# A minibinder against the strand and helix of RimP

The target was ribosome maturation factor RimP from Deferribacter, or possibly one domain of it. The site combined a strand available for backbone pairing with an adjacent helix and nearby loops.

Target sequence: MDVLSNSIKEKVKSYLEENVKNEFLDIYDIQFRREKSGWVLRIFIEGDNVGLSDCISVSKQVSKWLDEVDIIPYENYNLEVSTPGATREIRNLDEFKKYIGKYCKIKLVEHDKYGRKNYKGYIKNVEGDIITLFVEEENKEFEIDYYLVKKANLEIKF

Starting 65-residue binder: MSEERLALLVVERDGRMRLEVYDLDTGLSAVAEPPADYLTEEEAEELAEEFEREARRFLRERRRR

Predicted structure:
Amino acid sequence: MDVLSNSIKEKVKSYLEENVKNEFLDIYDIQFRREKSGWVLRIFIEGDNVGLSDCISVSKQVSKWLDEVDIIPYENYNLEVSTPGATREIRNLDEFKKYIGKYCKIKLVEHDKYGRKNYKGYIKNVEGDIITLFVEEENKEFEIDYYLVKKANLEIKF
Amino acid sequence: MSEERLALLVVERDGRMRLEVYDLDTGLSAVAEPPADYLTEEEAEELAEEFEREARRFLRERRRR
Repeated sequence: MDVLSNSIKEKVKSYLEENVKNEFLDIYDIQFRREKSGWVLRIFIEGDNVGLSDCISVSKQVSKWLDEVDIIPYENYNLEVSTPGATREIRNLDEFKKYIGKYCKIKLVEHDKYGRKNYKGYIKNVEGDIITLFVEEENKEFEIDYYLVKKANLEIKF
Repeated sequence: MSEERLALLVVERDGRMRLEVYDLDTGLSAVAEPPADYLTEEEAEELAEEFEREARRFLRERRRR
């Protein structure tokens, strides 16, 4: 099951990167899995000005291509195209570097050398495996070891 | 100004389409199910732009409560 689903995802990813991705629209993630409603191909797109009309355009282009290549062996599936929203997950160090200057929330697997497990602040720097985070409420910078990070998300600062 | 946290979603199956604007803070959504059989791609995109604008206005008004 996972092998076939991964194969389909990789073919879809290649198509999207070759035919859909551009300087204004990027492919954030692709999922293909069985859900209660049936099989779902879910494509997450992002960009500063990406809206519902872009989601429709991508959906129609992908649907037409999938009808032509017939790579999904299941009788029925749902196609979803969506944006990831403002609370986007930060999945690796490269993404932390990409989001230097942004506000985020970080949860650790265990308490760190400061005795903390949770952080909210601005990403100031990423060097090696160390993320420097400015916590505005405390007016203080903290050095966080990436390998202690359990989960991190961009966050809206109010 | 605070930034709205919205997810935009198009679901398509067998030529049927559902459009959603989902407010991640409140859990409210705005939904439209246009008749895909009768719309050109250009018409569908125009409908989506109009719907998105109205949905954002609707959800913003709900937040102020």

All structures, gains, losses and neutral results here were estimated by computation, not measured.

At the start, the binder's first strand paired with target Leu79, Val81 and Thr83, while its helix lay against target Leu52, Ser53 and Ile56. Each trial mutated the reference, meaning the best design so far, and was compared with it. Mutations always refer to the binder.

## The surface around target Leu52

Trial 1 introduced A48F, and the design ranked far lower. Ala48, on the binder's helix, had rested against target Leu52 and Ile56. With phenylalanine there, no reliable complex emerged, probably because the ring needed more room than the closely set helices allowed.

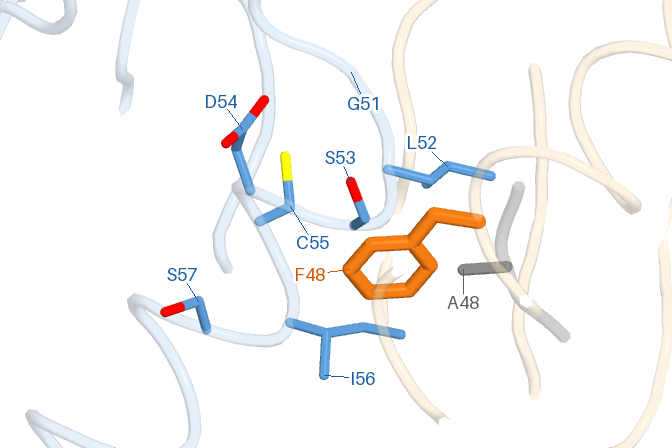
A48F is overlaid on the reference pose near target Leu52, Ser53 and Ile56, with the old side chain gray, the new one orange and target residues blue. Here and below, any dashes link polar atoms that lie close in one sampled model; the discussion ignores those that don't recur across predictions.

Trial 2 combined L9T and F51L and was predicted to bind much worse. On the binder, Leu9 of the first strand had contacted target Glu80 and Ser82, and helical Phe51 had covered target Leu52. The variant could not be placed with confidence. Both mutations reduced nonpolar surface, but their effects could not be separated.

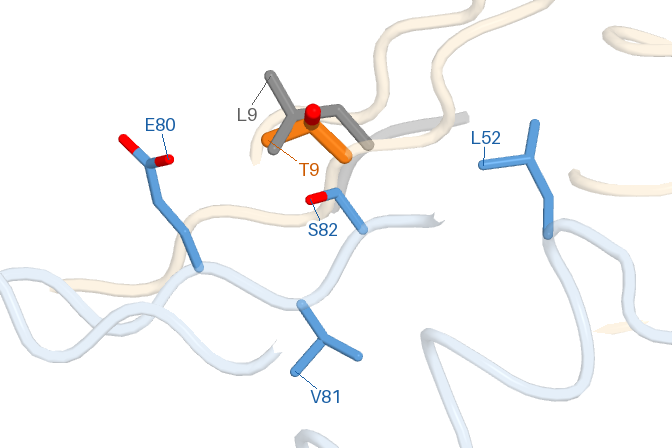
L9T is overlaid on the reference pose beside target Glu80, Val81 and Ser82.

With R5H and E52K in trial 3, the modelled interface deteriorated sharply. Binder Arg5, in the N-terminal loop, had no consistent partner, whereas helical Glu52 had touched target Leu52 and hydrogen-bonded to its backbone. No dependable pose remained, and the charge reversal seemed the likelier cause.

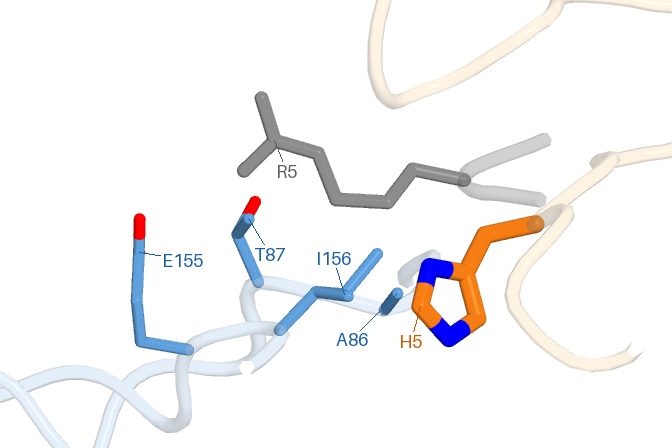
R5H is overlaid on the reference pose near target Ala86, Thr87, Glu155 and Ile156.

Trial 4 tested E52R alone, which also ranked far lower. The binding mode became uncertain, so replacing this glutamate was enough to do the damage. Target Leu52 lies at the start of a helix, where exposed backbone NH groups suit a carboxylate. Neither arginine nor lysine could plausibly have accepted that hydrogen bond.

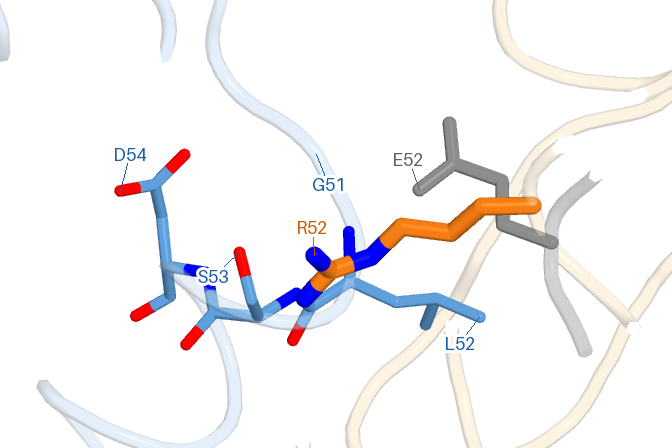
E52R is overlaid on the reference pose beside target Gly51, Leu52, Ser53 and Asp54.

In trial 5, S2V and V10I made the modelled interaction weaker. Binder Ser2 sat in a loop without regular target contact. Val10, in the first strand, had paired with target Val81 and fitted against Cys55 and Ile56. The variant had no trustworthy pose. Isoleucine may have crowded that space, though it was not tested alone.

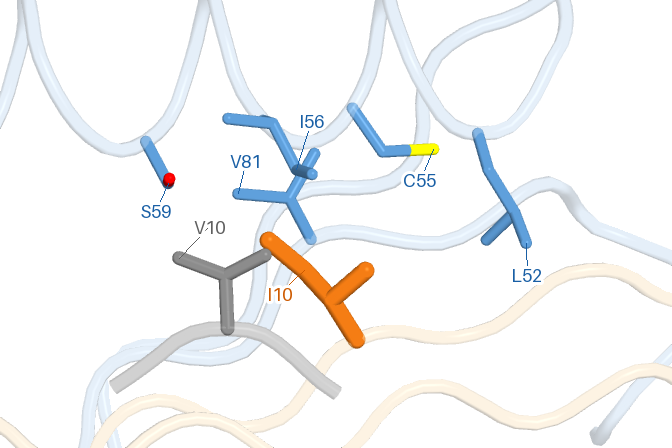
V10I is shown among target Leu52, Cys55, Ile56, Ser59 and Val81.

## The Lys60 flank and the paired strand

Trial 6 brought in E4D and E41R, and the modelled interface improved. Binder loop position 4 went from no consistent contact to grazing target Ala86. On the binder's helix, Glu41 had only brushed target Ser57, but Arg41 lay along Lys60 and hydrogen-bonded to Ser63. Arginine's reach may have helped, although neither mutation was isolated. Both were carried into the new reference.

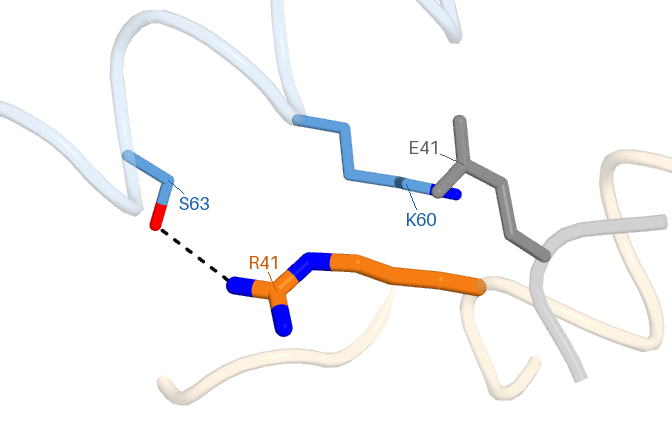
E41R is shown with target Lys60 and Ser63, the earlier binder superposed on the variant's pose.

E45D, in trial 7, was predicted to bind far worse. In this reference, Glu45 on the binder's helix formed a salt bridge with target Lys60, and the variant gave no reliable pose. Aspartate kept the charge but was one methylene shorter, which suggested that reach mattered.

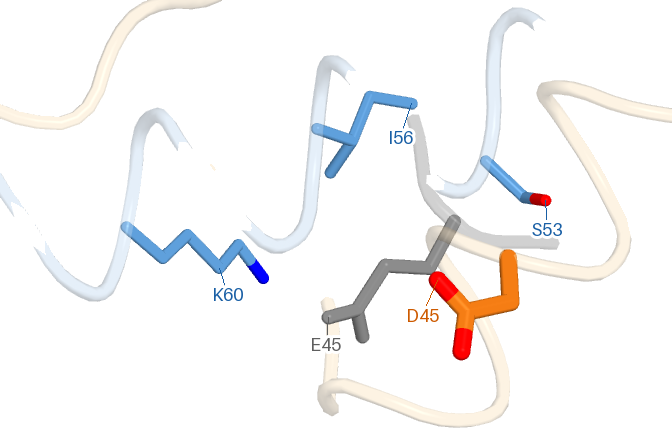
E45D is shown near target Ser53, Ile56 and Lys60.

Trial 8 paired L8F with P34I and ranked higher. In the binder's first strand, Phe8 kept leucine's contacts with target Gly51, Leu52 and Thr83, including the backbone pairing, but lost a hydrogen bond with Ser82. In the third strand, Ile34 just reached target Ile56, where proline had made no regular contact.

Target Ser63 now hydrogen-bonded to binder Glu12 instead of Arg41, and binder Met17 and Leu19 gained contacts with target Lys60 and Leu52, respectively. The ring may have filled its site better, or removing proline may have steadied the sheet. Both mutations were kept.

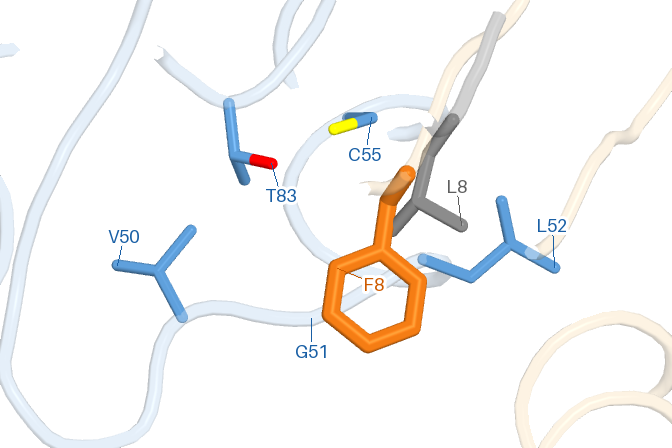
L8F is shown against target Val50, Gly51, Leu52, Cys55 and Thr83.

## The region around target Thr83 and Tyr99

After R5M in trial 9, the modelled interaction became much weaker. In this reference, binder Arg5 leaned on target Tyr99, despite the like charge of Lys98 nearby. Methionine made no lasting contact, and the pose shifted. Binder Leu6 moved onto target Gly85 and Ala86, while Phe8 lost Gly51, Leu52 and its backbone pairing with Thr83. Arginine may have helped position the strand, so relieving an apparent repulsion did not pay off.

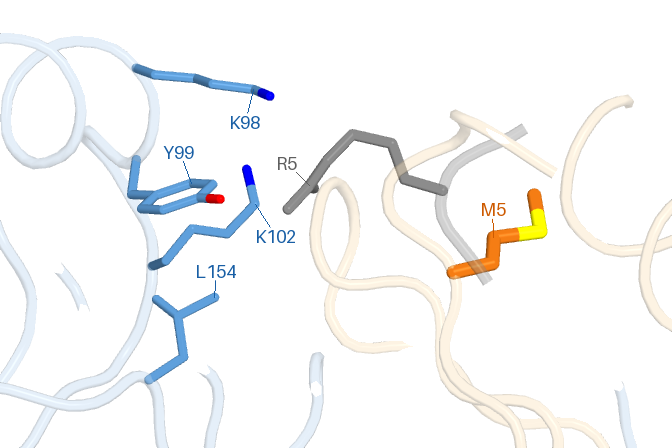
R5M is shown near target Lys98, Tyr99, Lys102 and Leu154.

Trial 10 changed neighbors in the first strand, A7E and F8S, and ranked far lower. Binder Ala7 had touched target Ala86, whereas Glu7 hydrogen-bonded to Thr83 and the Gly85 backbone. Ser8 preserved the strand pairing and added a hydrogen bond to the target Leu52 backbone, but no longer packed against Thr83. The new polar bonds may have been poor compensation for the ring, though Glu7 could also have contributed to the loss.

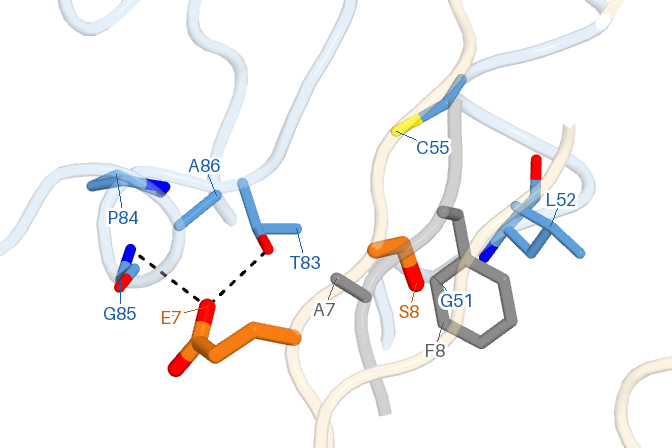
A7E and F8S are shown with target Gly51, Leu52, Thr83, Gly85 and Ala86.

## The target helix from Leu52 to Gln61

Trial 11 revisited E45D on the updated reference, and the modelled interface again deteriorated greatly. Here binder Glu45 had hydrogen-bonded to target Ser57, while aspartate only skimmed Ser53 and Ile56. Binder Arg41 lost target Gln61, and Glu49 lost Ser53, despite gains elsewhere for Leu9 and Leu24. Glutamate's partner differed between the two references, but both results pointed to a need for length.

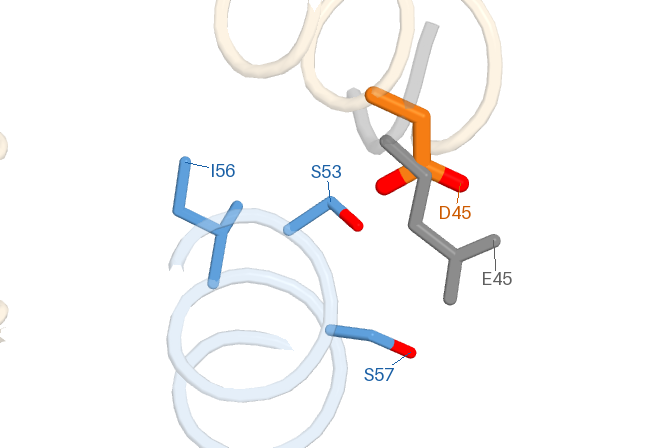
E45D is shown beside target Ser53, Ile56 and Ser57.

The V21I and A36I variant of trial 12 was predicted to bind worse. In the binder's second strand, Ile21 met target Leu52 more fully than valine had, and loop residue 36 kept its backbone hydrogen bond to target Lys60. However, binder Arg41, Glu45 and Glu49 lost packing against target Gln61, Ser57 and Ser53, respectively. Added bulk at either position may have displaced the binder's helix.

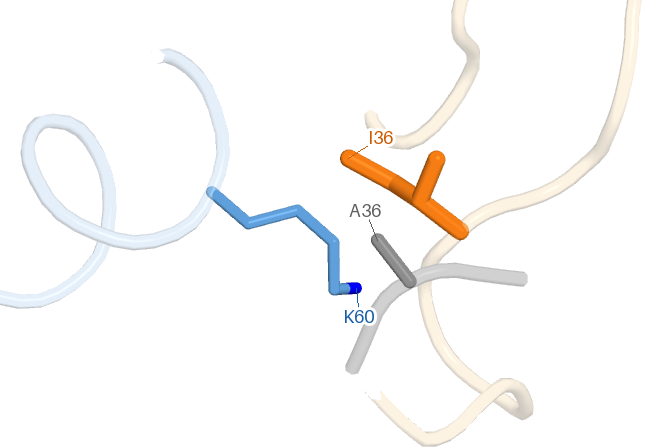
A36I is shown next to target Lys60.

Trial 13 made A48G, which ranked far higher and became the reference. Binder Ala48 had pressed against target Leu52, Ser53 and Ile56. Glycine only lightly touched Leu52 and Ile56, and binder Arg41 gained a hydrogen bond to target Gln61. Although glycine usually destabilizes helices, removing the methyl group may have let these two settle together. That reading also fitted the loss with phenylalanine.

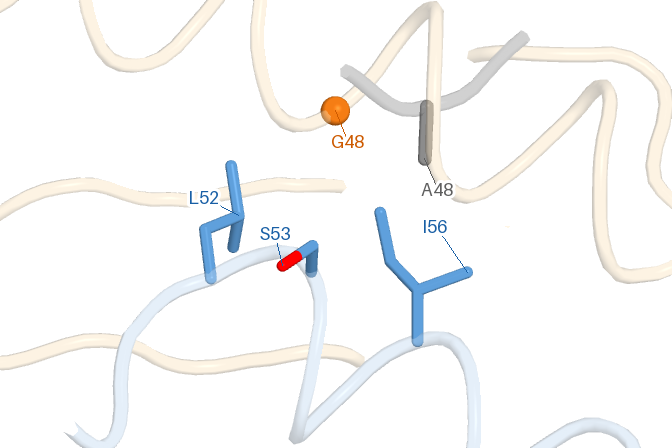
A48G is shown facing target Leu52, Ser53 and Ile56.

## Both ends of the paired strand

Trial 14 introduced R13N and E49K, and the ranking was essentially unchanged. In the binder's first strand, Asn13 retained arginine's hydrogen bond to target Asn78, lost the packing there and added a bond to the Tyr77 backbone. Helical Lys49 touched target Ser53 as glutamate had. Both positions seemed tolerant, unless their effects cancelled, and the reference stayed.

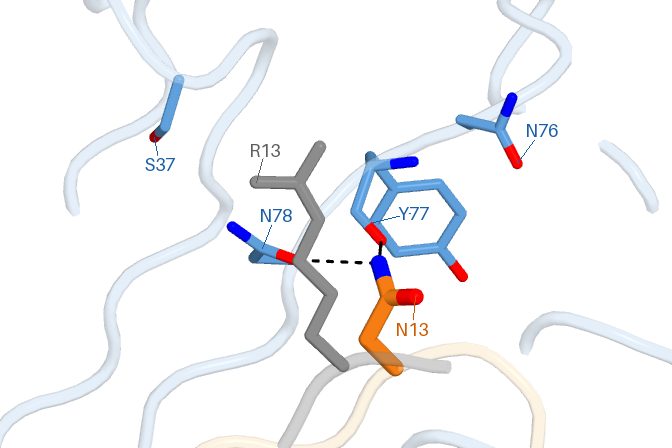
R13N is shown near target Ser37, Asn76, Tyr77 and Asn78.

With F8Y and E49L in trial 15, the modelled interaction was about as strong as before. Binder Tyr8 reproduced phenylalanine's contacts with target Gly51, Leu52 and Thr83, consistent with the shared ring doing the work. Leu49 still touched target Ser53 and gained a hydrogen bond with it involving the backbone. Neither mutation was adopted.

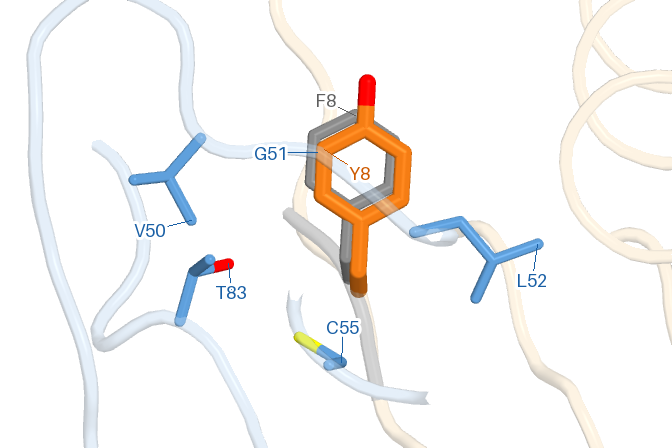
F8Y is shown against target Val50, Gly51, Leu52, Cys55 and Thr83.

Trial 16, with F8I and L39Q, was predicted to bind much worse. Binder Ile8 kept the strand pairing but traded packing on target Thr83 for Cys55. Loop residue 39 lost its backbone hydrogen bond to target Lys60, and binder Arg41 lost Ser57, Lys60 and Gln61. Either a poorer fit at position 8 or a loosened loop could have been responsible.

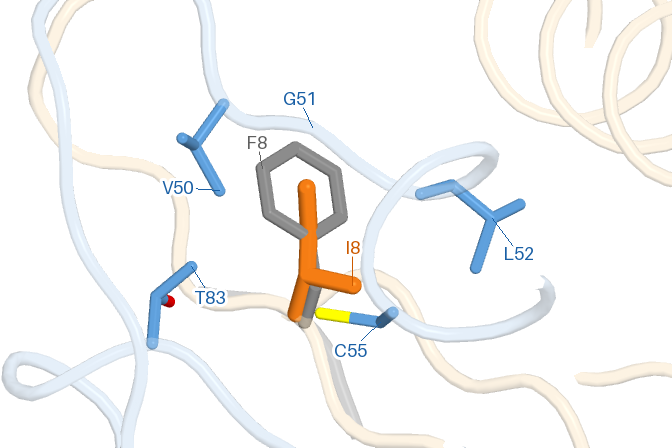
F8I is shown among target Val50, Gly51, Leu52, Cys55 and Thr83.

R13H alone, in trial 17, ranked about level with the reference. Binder His13 still touched target Asn78 but lacked arginine's hydrogen bond, suggesting that this bond contributed little. The mutation was not kept.

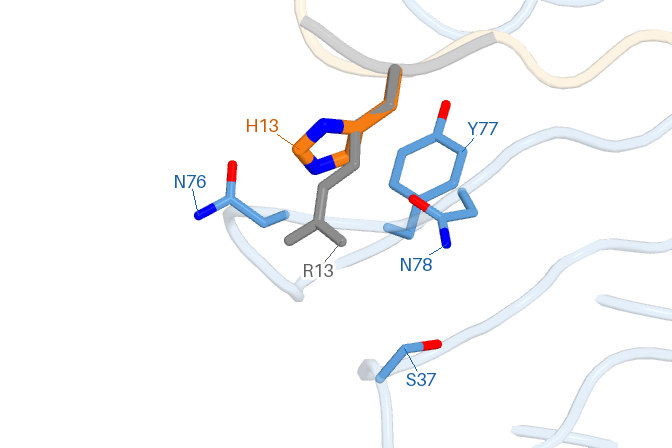
R13H is shown near target Ser37, Asn76, Tyr77 and Asn78.

## What the target wanted from a binder

The best design came from trial 13 and carried E4D, L8F, P34I, E41R and A48G. It ranked far higher than the start, with a confidently predicted interface.

Final binder: MSEDRLAFLVVERDGRMRLEVYDLDTGLSAVAEIPADYLTREEAEELGEEFEREARRFLRERRRR

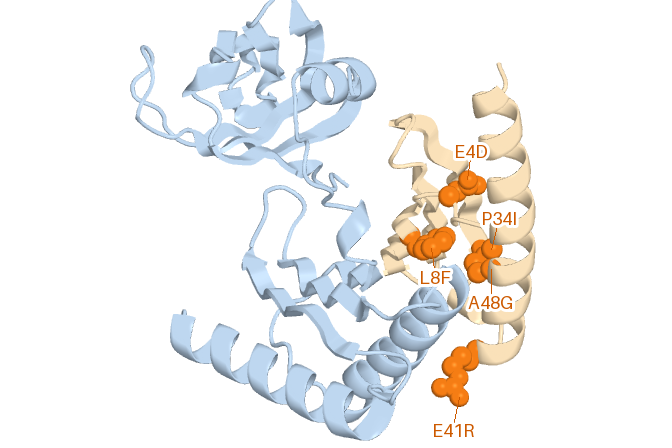
The whole final complex is shown with the target pale blue, the binder pale orange and side chains that differ from the start as orange spheres.

The predictions favored a binder strand paired through positions 8, 10 and 12 with target Thr83, Val81 and Leu79. Phenylalanine or tyrosine suited position 8, while variants containing serine or isoleucine there ranked far lower. The best model retained binder Leu9, Val10 and Phe51 as nonpolar contacts, though none was tested alone, and preferred arginine to methionine at position 5.

On the binder's helix, the predictions favored glycine at 48 opposite target Leu52 and Ile56, glutamate at 52 for the Leu52 backbone, and glutamate's full length at 45. Arg41, introduced alongside E4D, reached the target's Ser57 to Gln61 stretch. Binder positions 13 and 49 appeared permissive. The clearest things to avoid, by these predictions, were bulk at 48, positive charge at 52 and a shortened acid at 45.